# Mutating a nanobody against a cyclase/dehydrase from Actinomycetota

Target, the cyclase/dehydrase: MELHHAEHVAADPGRLYAALADVDNLPRYVPQVRAAHATGDGHVQVEARYGGHTQTGQAWFRADESARAIEWGTDGGPYHGRLAVEPDGDGSRLTLSLTATHGDPDRDVAATLDAIRRLVEAEV

Starting nanobody, numbered sequentially along its chain: QLQLVESGGGLVQAGGSMRLSCAASGTSNYGGVGWHRQAPGKQRELVAKILGGYPTSDDSVKGRFTISRDNTKNTVYLQMNSLKVEDTAVYYCAAVVFDGDWEKYWGQGTQVTVSS

Folding the sequences together gives this model.
């Protein structure tokens, strides 16, 4: 199942891209991810929680600064995601494409986009 | 439950330097952290923050104050240089945590007094 969603974010495209491309931010905007660390080989080690179960594993992770896009997925699996950032007025247009296999896919996309917006718009 | 404890405040002469620390305990999954200050008779104001890994500071302290974060110690710092008497205030650490909803947490504050 493939989902596509777009949202306006009140942040500079370069800043938004940099926040999303930082692997340390994944637990802050990917709802099921509890921990993530880059392994130095184009992969991230991920701890995730689904339906009360904790799973660990690796995902490939690719950041393209010139396209202001990131992509990720599991080796050999159907799970794939892409975030892309482009200018939109005085902020950004953020697009998310996701092959979802768990939970409520529409709610998971909405939760992820909301978390990303909060990551760069929150009042500290 | 996130808890924030400030330290490093005290008395300093104008033109001097001081570093504040904010130790975080409990959850470390916070997306934003910053320093506020409240001078006597004034409202609390944001001084500097790191949000999504991006630091910003208020114009009144730009070039003099630098916020930084050491994730291995779960500690946030505010380096204050070229201190002025008007920087005298109680300084508060704040953090925001995302876990489905926003929650904002405050430290107890540390007094900074700049004497002329």
């Amino acid at each position: 199942m493939e989902l596509h969603h777009a949202e306006h974010v009140a942040a500079d495209p370069g800043r938004l891209y940099a926040a999303l491309a930082d692997v340390d931010n994944l637990p802050r905007y990917v709802p099921q991810v509890r921990a993530a660390h880059a392994t130095g080989d184009g992969h991230v080690q991920v701890e995730a929680r689904y339906g009360g179960h904790t799973q660990t594993g690796q995902a490939w992770f690719r950041a393209d600064e010139s396209a202001r896009a990131i992509e990720w997925g599991t080796d050999g699996g159907p799970y794939h995601g892409r975030l892309a950032v482009e200018p939109d007025g005085d902020g950004s247009r953020l697009t998310l494409s996701l092959t979802a296999t768990h939970g409520d896919p529409d709610r998971d996309v909405a939760a992820t986009l909301d978390a990303i917006r909060r990551l760069v718009e929150a009042e500290v | 439950q996130l808890q924030l404890v400030e330290s490093g405040g005290g008395l300093v002469q104008a033109g001097g330097s001081m570093r504040l620390s904010c130790a975080a305990s409990g959850t470390s999954n916070y997306g934003g952290v910053g320093w506020h200050r409240q001078a006597p008779g004034k409202q609390r104001e944001l001084v500097a923050k790191i949000l999504g890994g991006y630091p910003t500071s208020d114009d009144s302290v730009k070039g003099r104050f630098t916020i930084s974060r050491d994730n291995t110690k779960n500690t946030v710092y505010l380096q204050m240089n070229s201190l002025k008497v008007e920087d005298t205030a109680v300084y508060y650490c704040a953090a925001v945590v995302f876990d489905g909803d926003w929650e904002k947490y405050w430290g107890q504050g540390t007094q900074v007094t700049v004497s002329s």

Every structure and every change in binding described here is a computed prediction rather than a measurement.

## 1. G52S/F98Y/W102Y

The binder's Gly52, in CDR2, grazes target Ala19, Asn25 and Leu119. In CDR3, Phe98 rests on target Ala115 and Arg118, and Trp102 on Arg118 and Ala122.

Carrying G52S/F98Y/W102Y, the modelled complex appears less stable than that of the parent sequence. No reliable pose emerges to explain why, and the starting nanobody is kept.

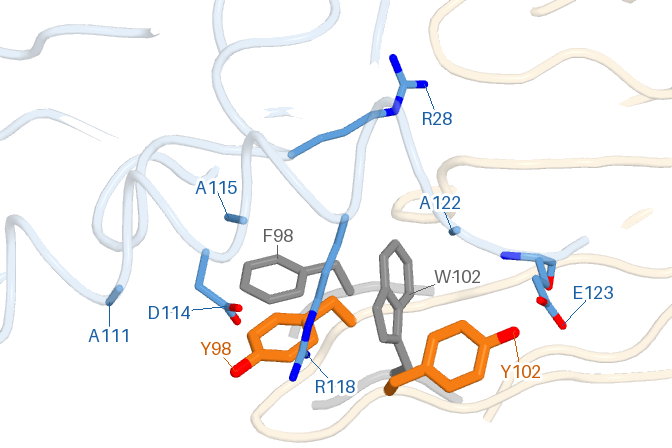
F98Y and W102Y are overlaid on the parent pose near target Ala115, Arg118 and Ala122, with old side chains gray, new ones orange and target residues blue. Here and below, any dashes link polar atoms that lie close in one sampled model; a bond that most other predictions lack is treated as absent in the text.

## 2. G52S/T56E/K104R

The binder's Gly52 only skims the target, and Thr56 has no steady contact. Its Lys104 lies against target Val124 and hydrogen-bonds to that residue's backbone.

Carrying these mutations, the binder is predicted to attach more firmly. Ser52 now meets target Ala19, and Arg104 preserves the lysine's contacts. Target Arg28 switches its hydrogen bond from binder Tyr30 to Asn29, while binder Ala94 reaches target Val124. Serine may fill a small gap, though its share cannot be isolated. This mutant becomes the parent sequence.

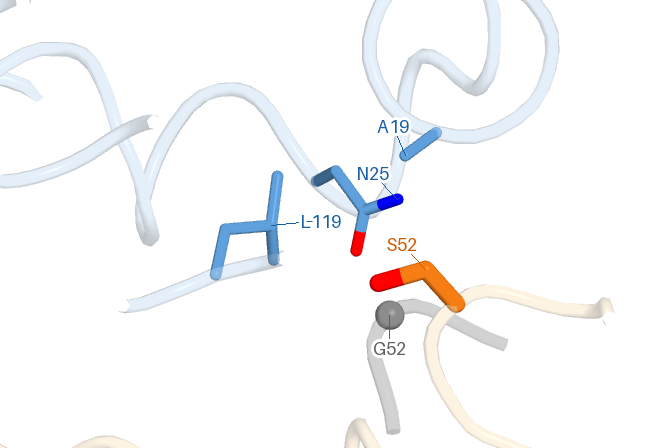
G52S is shown with target Ala19, Asn25 and Leu119.

## 3. L51E/S52T

In CDR2, Leu51 sits against target Val120, Ala122 and Val124, and Ser52 against Ala19.

Set against the parent sequence, this mutant is predicted to be a far weaker binder. Its pose is uncertain, but a charged glutamate would plausibly suit those nonpolar neighbors poorly.

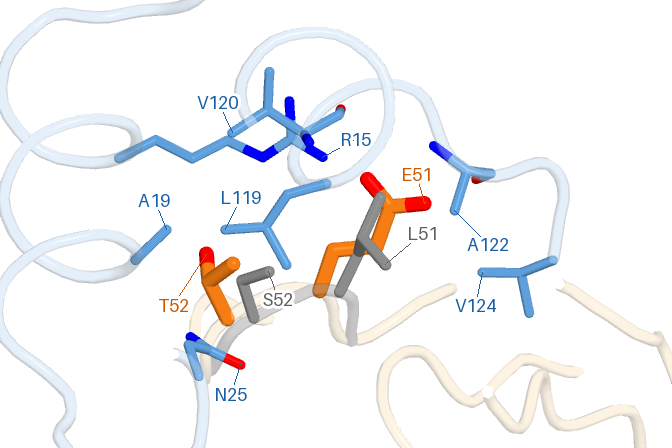
L51E and S52T are overlaid on the parent pose near target Ala19, Val120, Ala122 and Val124.

## 4. V33I/S52G/S57Y

The binder's Val33 brushes target Val124, its Ser52 touches target Ala19, and its Ser57 has no lasting contact.

Engineered into the parent sequence, these mutations greatly loosen predicted binding. Losing the serine side chain may contribute, but there is no dependable pose to confirm it.

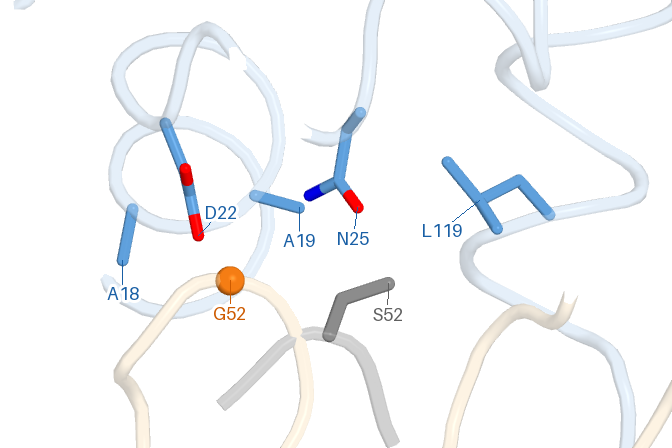
S52G is shown with target Ala18, Ala19, Asp22 and Asn25.

## 5. G31V/S57Y/F98Y

Gly31 in CDR1 just reaches target Arg28, where binder Phe98 also rests in this parent. Binder Ser57 has no steady partner.

G31V/S57Y/F98Y appears inconsequential for predicted binding. Val31 and Tyr98 both lie against target Arg28, and binder Ser52 gains a hydrogen bond to the backbone of target Leu119. These extra contacts bring no clear net benefit, so the parent sequence stays.

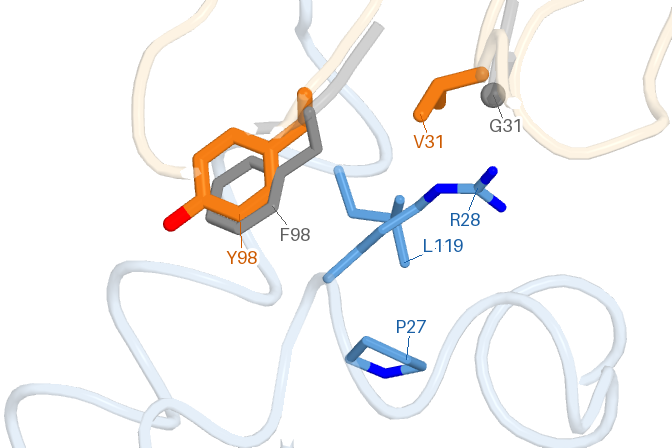
F98Y and G31V are shown with target Pro27, Arg28 and Leu119.

## 6. N29Y/G34W/Y54W

In CDR1, Asn29 hydrogen-bonds to target Arg28 and Gly34 grazes target Val124. In CDR2, Tyr54 leans on target Arg15.

It seems from the prediction that this mutant binds far less strongly than the parent sequence. It has no clear pose, and three enlarged side chains may be more than the interface can accommodate.

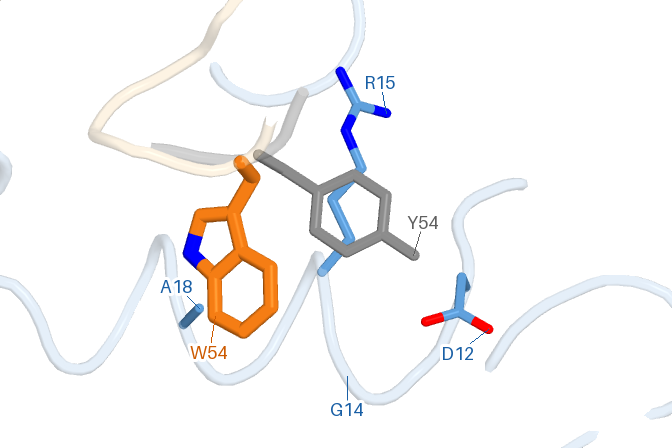
Y54W is overlaid on the parent pose near target Asp12, Gly14, Arg15 and Ala18.

## 7. G31V/W102Y

Binder Gly31 scarcely contacts target Arg28, while binder Trp102 covers target Arg28, Leu119 and Ala122.

Carrying G31V/W102Y, the modelled complex appears more stable than the parent's. Val31 settles against target Arg28, and Tyr102 against Arg118, Leu119 and Ala122. Valine adds nonpolar surface and the smaller ring may fit the helix end better, though neither mutation is tested alone. Both are carried into the new parent sequence.

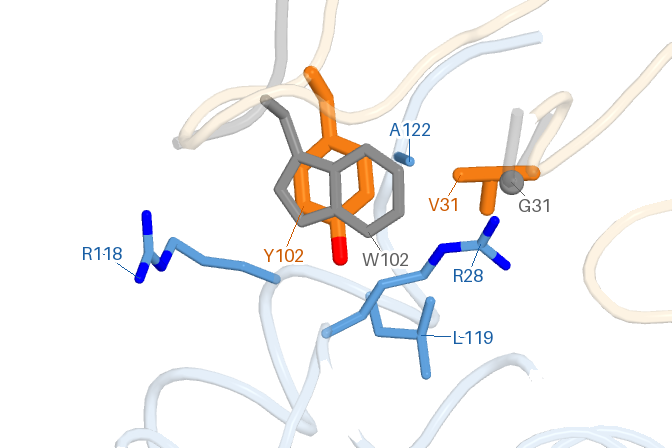
W102Y and G31V are shown with target Arg28, Arg118, Leu119 and Ala122.

## 8. N29I/Y30F/L51N

The binder's Asn29 and Tyr30 lightly touch target Arg28, and its Leu51 rests on target Val120 and Val124.

Carrying these mutations, the binder is expected to attach much less firmly. No trustworthy pose results. As in mutant 3, a polar replacement for Leu51 is a reasonable suspect.

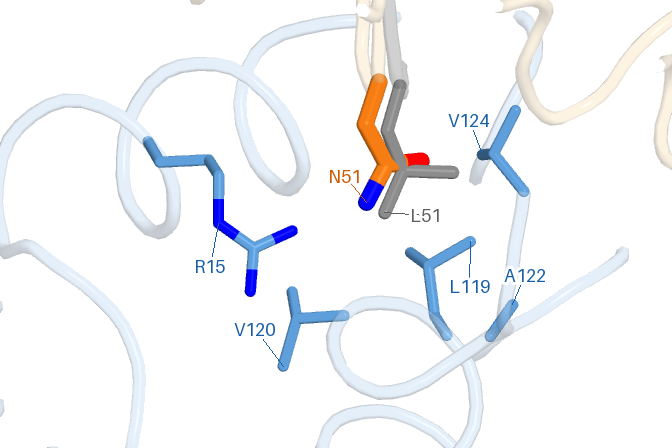
L51N is overlaid on the parent pose near target Arg15, Val120 and Val124.

## 9. V33T/Y54M/Y102F

Binder Val33 skims target Val124. Binder Tyr54 hydrogen-bonds to target Asp12 and covers Gly14, Arg15 and Ala18, while binder Tyr102 contacts target Arg118, Leu119 and Ala122.

Compared with the parent sequence, this mutant is computed to be a much weaker binder. Thr33 still skims Val124, but Met54 keeps only target Arg15 and Ala18, and Phe102 loses Ala122. Binder Leu51 also leaves target Val120, and Ser52 loses a hydrogen bond to target Asn25. Either tyrosine may be important to the fit.

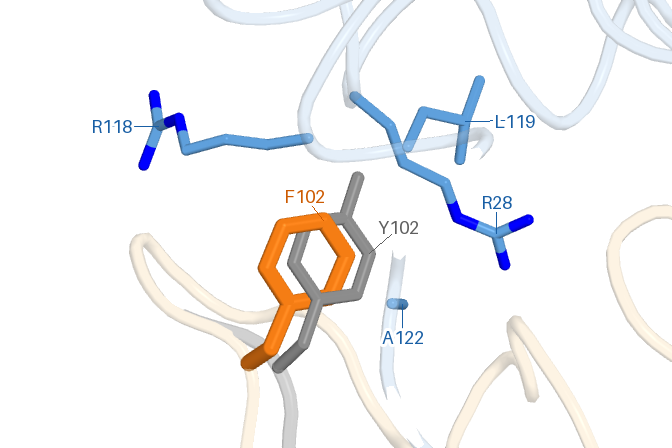
Y102F is shown with target Arg118, Leu119 and Ala122.

## 10. S52G/Y102W/R104K

Binder Ser52 touches target Ala19 and hydrogen-bonds to Asn25. In CDR3, Tyr102 spans target Arg118, Leu119 and Ala122, while Arg104 holds target Val124 and forms a salt bridge with Glu123.

Engineered into the parent sequence, these reversions sharply loosen predicted binding. Gly52 still bonds to target Asn25 through its backbone, but Trp102 misses Leu119 and Lys104 misses Glu123. Binder Phe98 also leaves target Arg28. The losses probably add up.

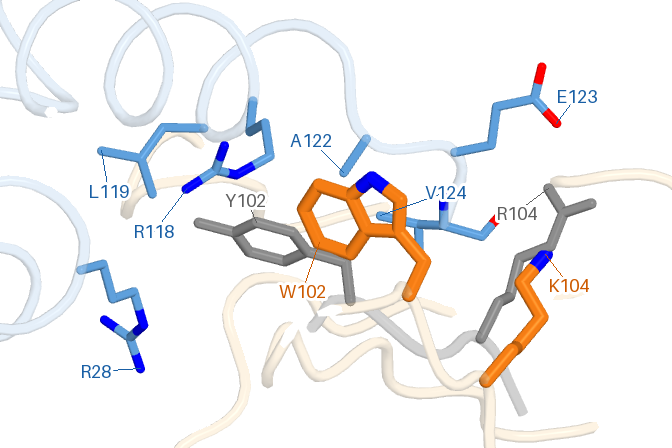
Y102W and R104K are shown with target Arg118, Leu119, Ala122, Glu123 and Val124.

## 11. Y54V/A94V/Y102W

Binder Tyr54 engages the target around Asp12 and Arg15, and Tyr102 around Leu119. Binder Ala94 grazes target Val124.

Y54V/A94V/Y102W appears highly detrimental to predicted binding. The pose is unresolved, but valine has neither the reach nor the hydroxyl of Tyr54, which may account for part of the loss.

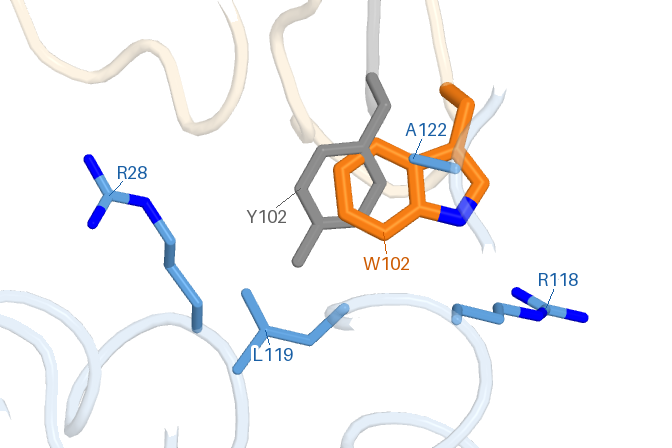
Y102W is shown with target Arg28, Arg118, Leu119 and Ala122.

## 12. V33L/K49L/L51E

The binder's Val33, Lys49 and Leu51 all meet target Val124, the first only faintly. Lys49 also sits near the like charge of target Arg15, and Leu51 touches target Val120.

In the prediction, this mutant seems to bind far less strongly than the parent sequence, and it finds no convincing pose. Any relief of charge repulsion may be outweighed by again placing glutamate on a nonpolar patch.

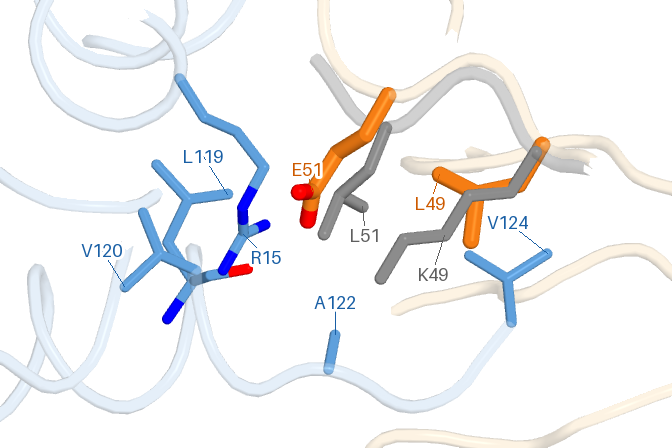
L51E and K49L are overlaid on the parent pose near target Arg15, Val120 and Val124.

## 13. G32V/S52G/Y102W

Binder Gly32 hardly reaches target Val124. Binder Ser52 contacts target Ala19 and Asn25, and Tyr102 lies across target Arg118, Leu119 and Ala122.

With these mutations, the modelled complex appears less stable than the parent's. Val32 meets target Val124 and Trp102 retains the tyrosine's partners, but Gly52 loses the serine's. Binder Leu51 trades target Val124 for Arg15 and Ala19, and Arg104 eases off target Glu123. The two reversions may mask a useful valine.

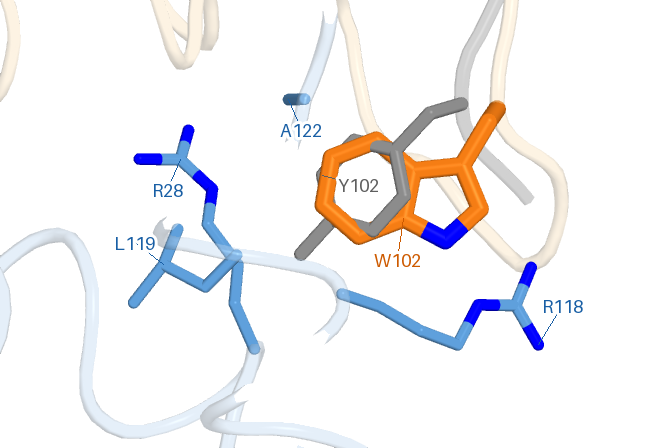
Y102W is shown beside target Arg28, Arg118, Leu119 and Ala122.

## 14. F98Y/R104K

In CDR3, Phe98 rests on target Arg28, and Arg104 engages target Glu123 and Val124.

Carrying F98Y/R104K, the binder is predicted to attach less firmly. Tyr98 keeps target Arg28 and Lys104 keeps Val124, but the salt bridge to Glu123 disappears. Lysine's shorter reach is the likelier cause, although F98Y cannot be excluded.

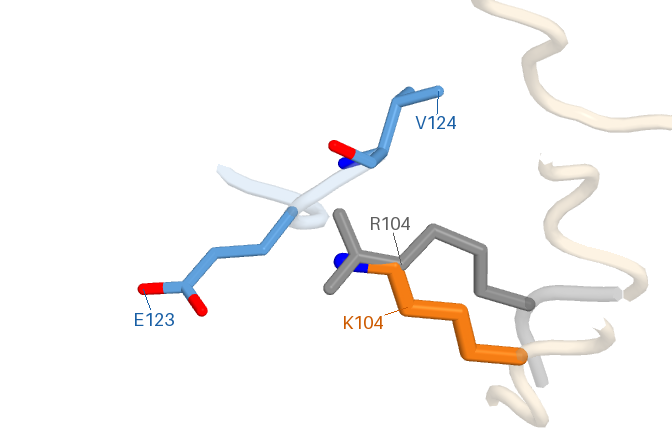
R104K is shown with target Glu123 and Val124.

## 15. S52R/Y54Q/R104P

The binder's Ser52, Tyr54 and Arg104 hydrogen-bond to target Asn25, Asp12 and Val124, respectively.

Set against the parent sequence, this mutant is predicted to be a far weaker binder. Without a settled pose the causes are conjecture: arginine may crowd position 52, glutamine lacks the ring, and proline may distort CDR3.

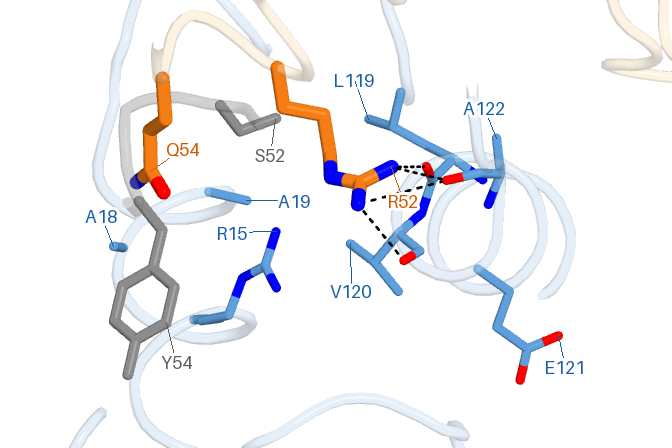
S52R and Y54Q are shown with target Arg15, Ala18, Ala19 and Leu119.

## 16. L51I/Y102L

Binder Leu51 contacts target Val120 and Val124, and binder Tyr102 contacts target Arg118, Leu119 and Ala122.

Introduced into the parent sequence, L51I/Y102L greatly loosens computed binding. The mutant cannot be placed reliably. Both replacements are nonpolar, which suggests that shape matters as well as hydrophobicity at one or both positions.

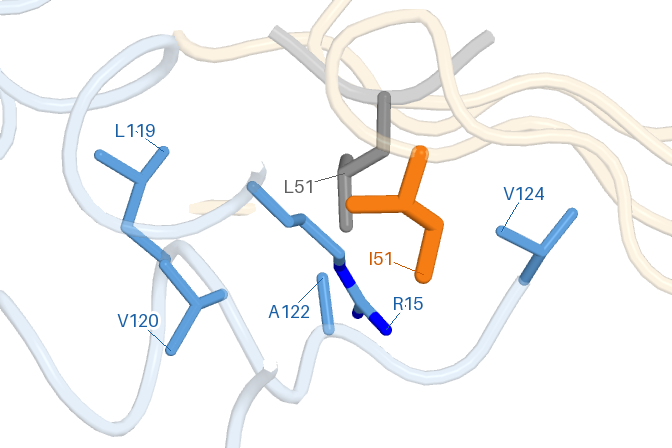
L51I is shown with target Arg15, Val120 and Val124.

## 17. N29K/S52T/A94F

The binder's Asn29 and Ala94 brush target Arg28 and Val124, respectively, and its Ser52 sits by target Ala19 and Asn25.

N29K/S52T/A94F appears strongly detrimental to predicted binding, and the pose is ill defined. Lysine could repel target Arg28, while threonine and phenylalanine could overfill small spaces.

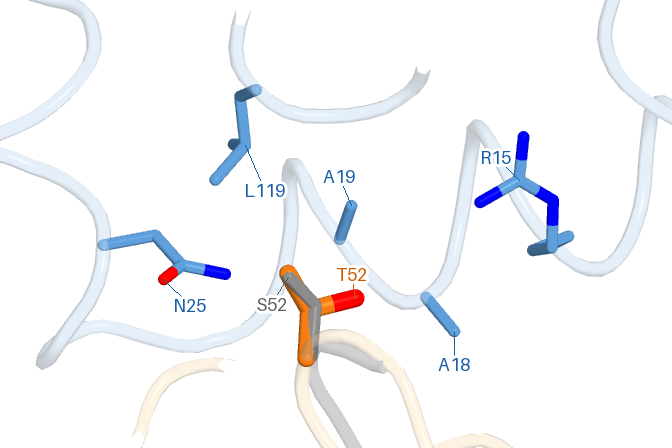
S52T is overlaid on the parent pose near target Ala18, Ala19 and Asn25.

## 18. N29S/G32V/V33I

These CDR1 residues make only glancing contacts: Asn29 with target Arg28, and Gly32 and Val33 with target Val124.

It seems from the prediction that this mutant binds far more strongly than the parent sequence. Ser29 and Ile33 remain peripheral, but Val32 now presses against target Val124. Binder Leu51 moves from target Val120 and Val124 to Arg15 and Ala19, and Ser52 from target Ala19 to Ala18. A similar leucine shift in mutant 13 suggests that Val32 fills space and redirects CDR2, though no single mutation can take the credit. All three are kept.

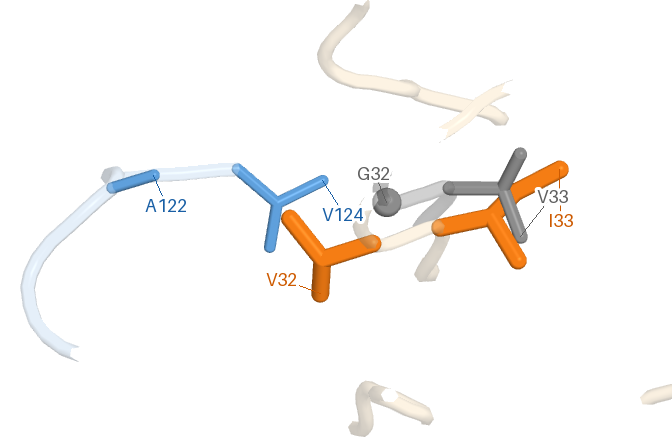
G32V and V33I are shown with target Ala122 and Val124.

## What this target wants from a binder

Mutant 18 is the best design overall. It carries N29S/G31V/G32V/V33I/G52S/T56E/W102Y/K104R and is predicted to bind far better than the starting nanobody, through a confidently modelled interface.

Final sequence: QLQLVESGGGLVQAGGSMRLSCAASGTSSYVVIGWHRQAPGKQRELVAKILSGYPESDDSVKGRFTISRDNTKNTVYLQMNSLKVEDTAVYYCAAVVFDGDYERYWGQGTQVTVSS

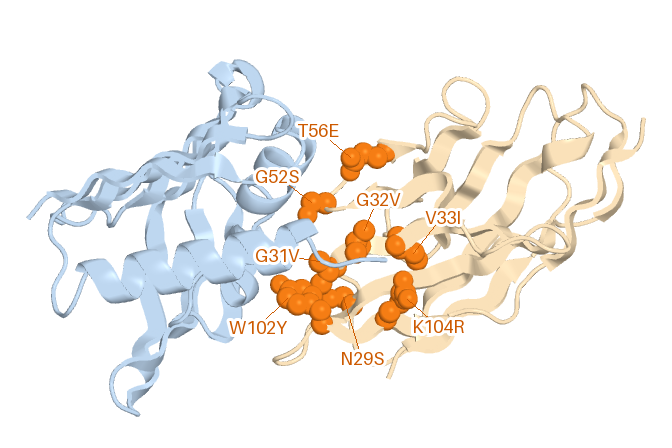
The whole final complex is shown with the target pale blue, the binder pale orange and side chains that differ from the start as orange spheres.

The predictions favor enclosing target Val124 with compact nonpolar side chains, here the binder's Val32, Ala94 and Val96. Binder Lys49 lies alongside, while His36 and Arg104 hydrogen-bond to that valine's backbone. Arginine seems preferable to lysine at 104, although its salt bridge is not seen in the final model.

In CDR2, they favor leucine at 51 against target Arg15 and Ala19, a small serine at 52 bonding to target Asp22 and Asn25, and tyrosine at 54 reaching target Asp12. Binder Glu56 and Lys73 add salt bridges to target Arg15 and Asp24. Elsewhere, the binder's nonpolar Val31 and Phe98 rest on target Arg28, and its aromatic Tyr102 covers target Arg118, Leu119 and Ala122.

The predictions argue against polar residues at binder position 51, added bulk at 34, 52 or 94, and replacing Tyr54 or Tyr102. Since every mutant combines several mutations, each of these preferences remains an inference.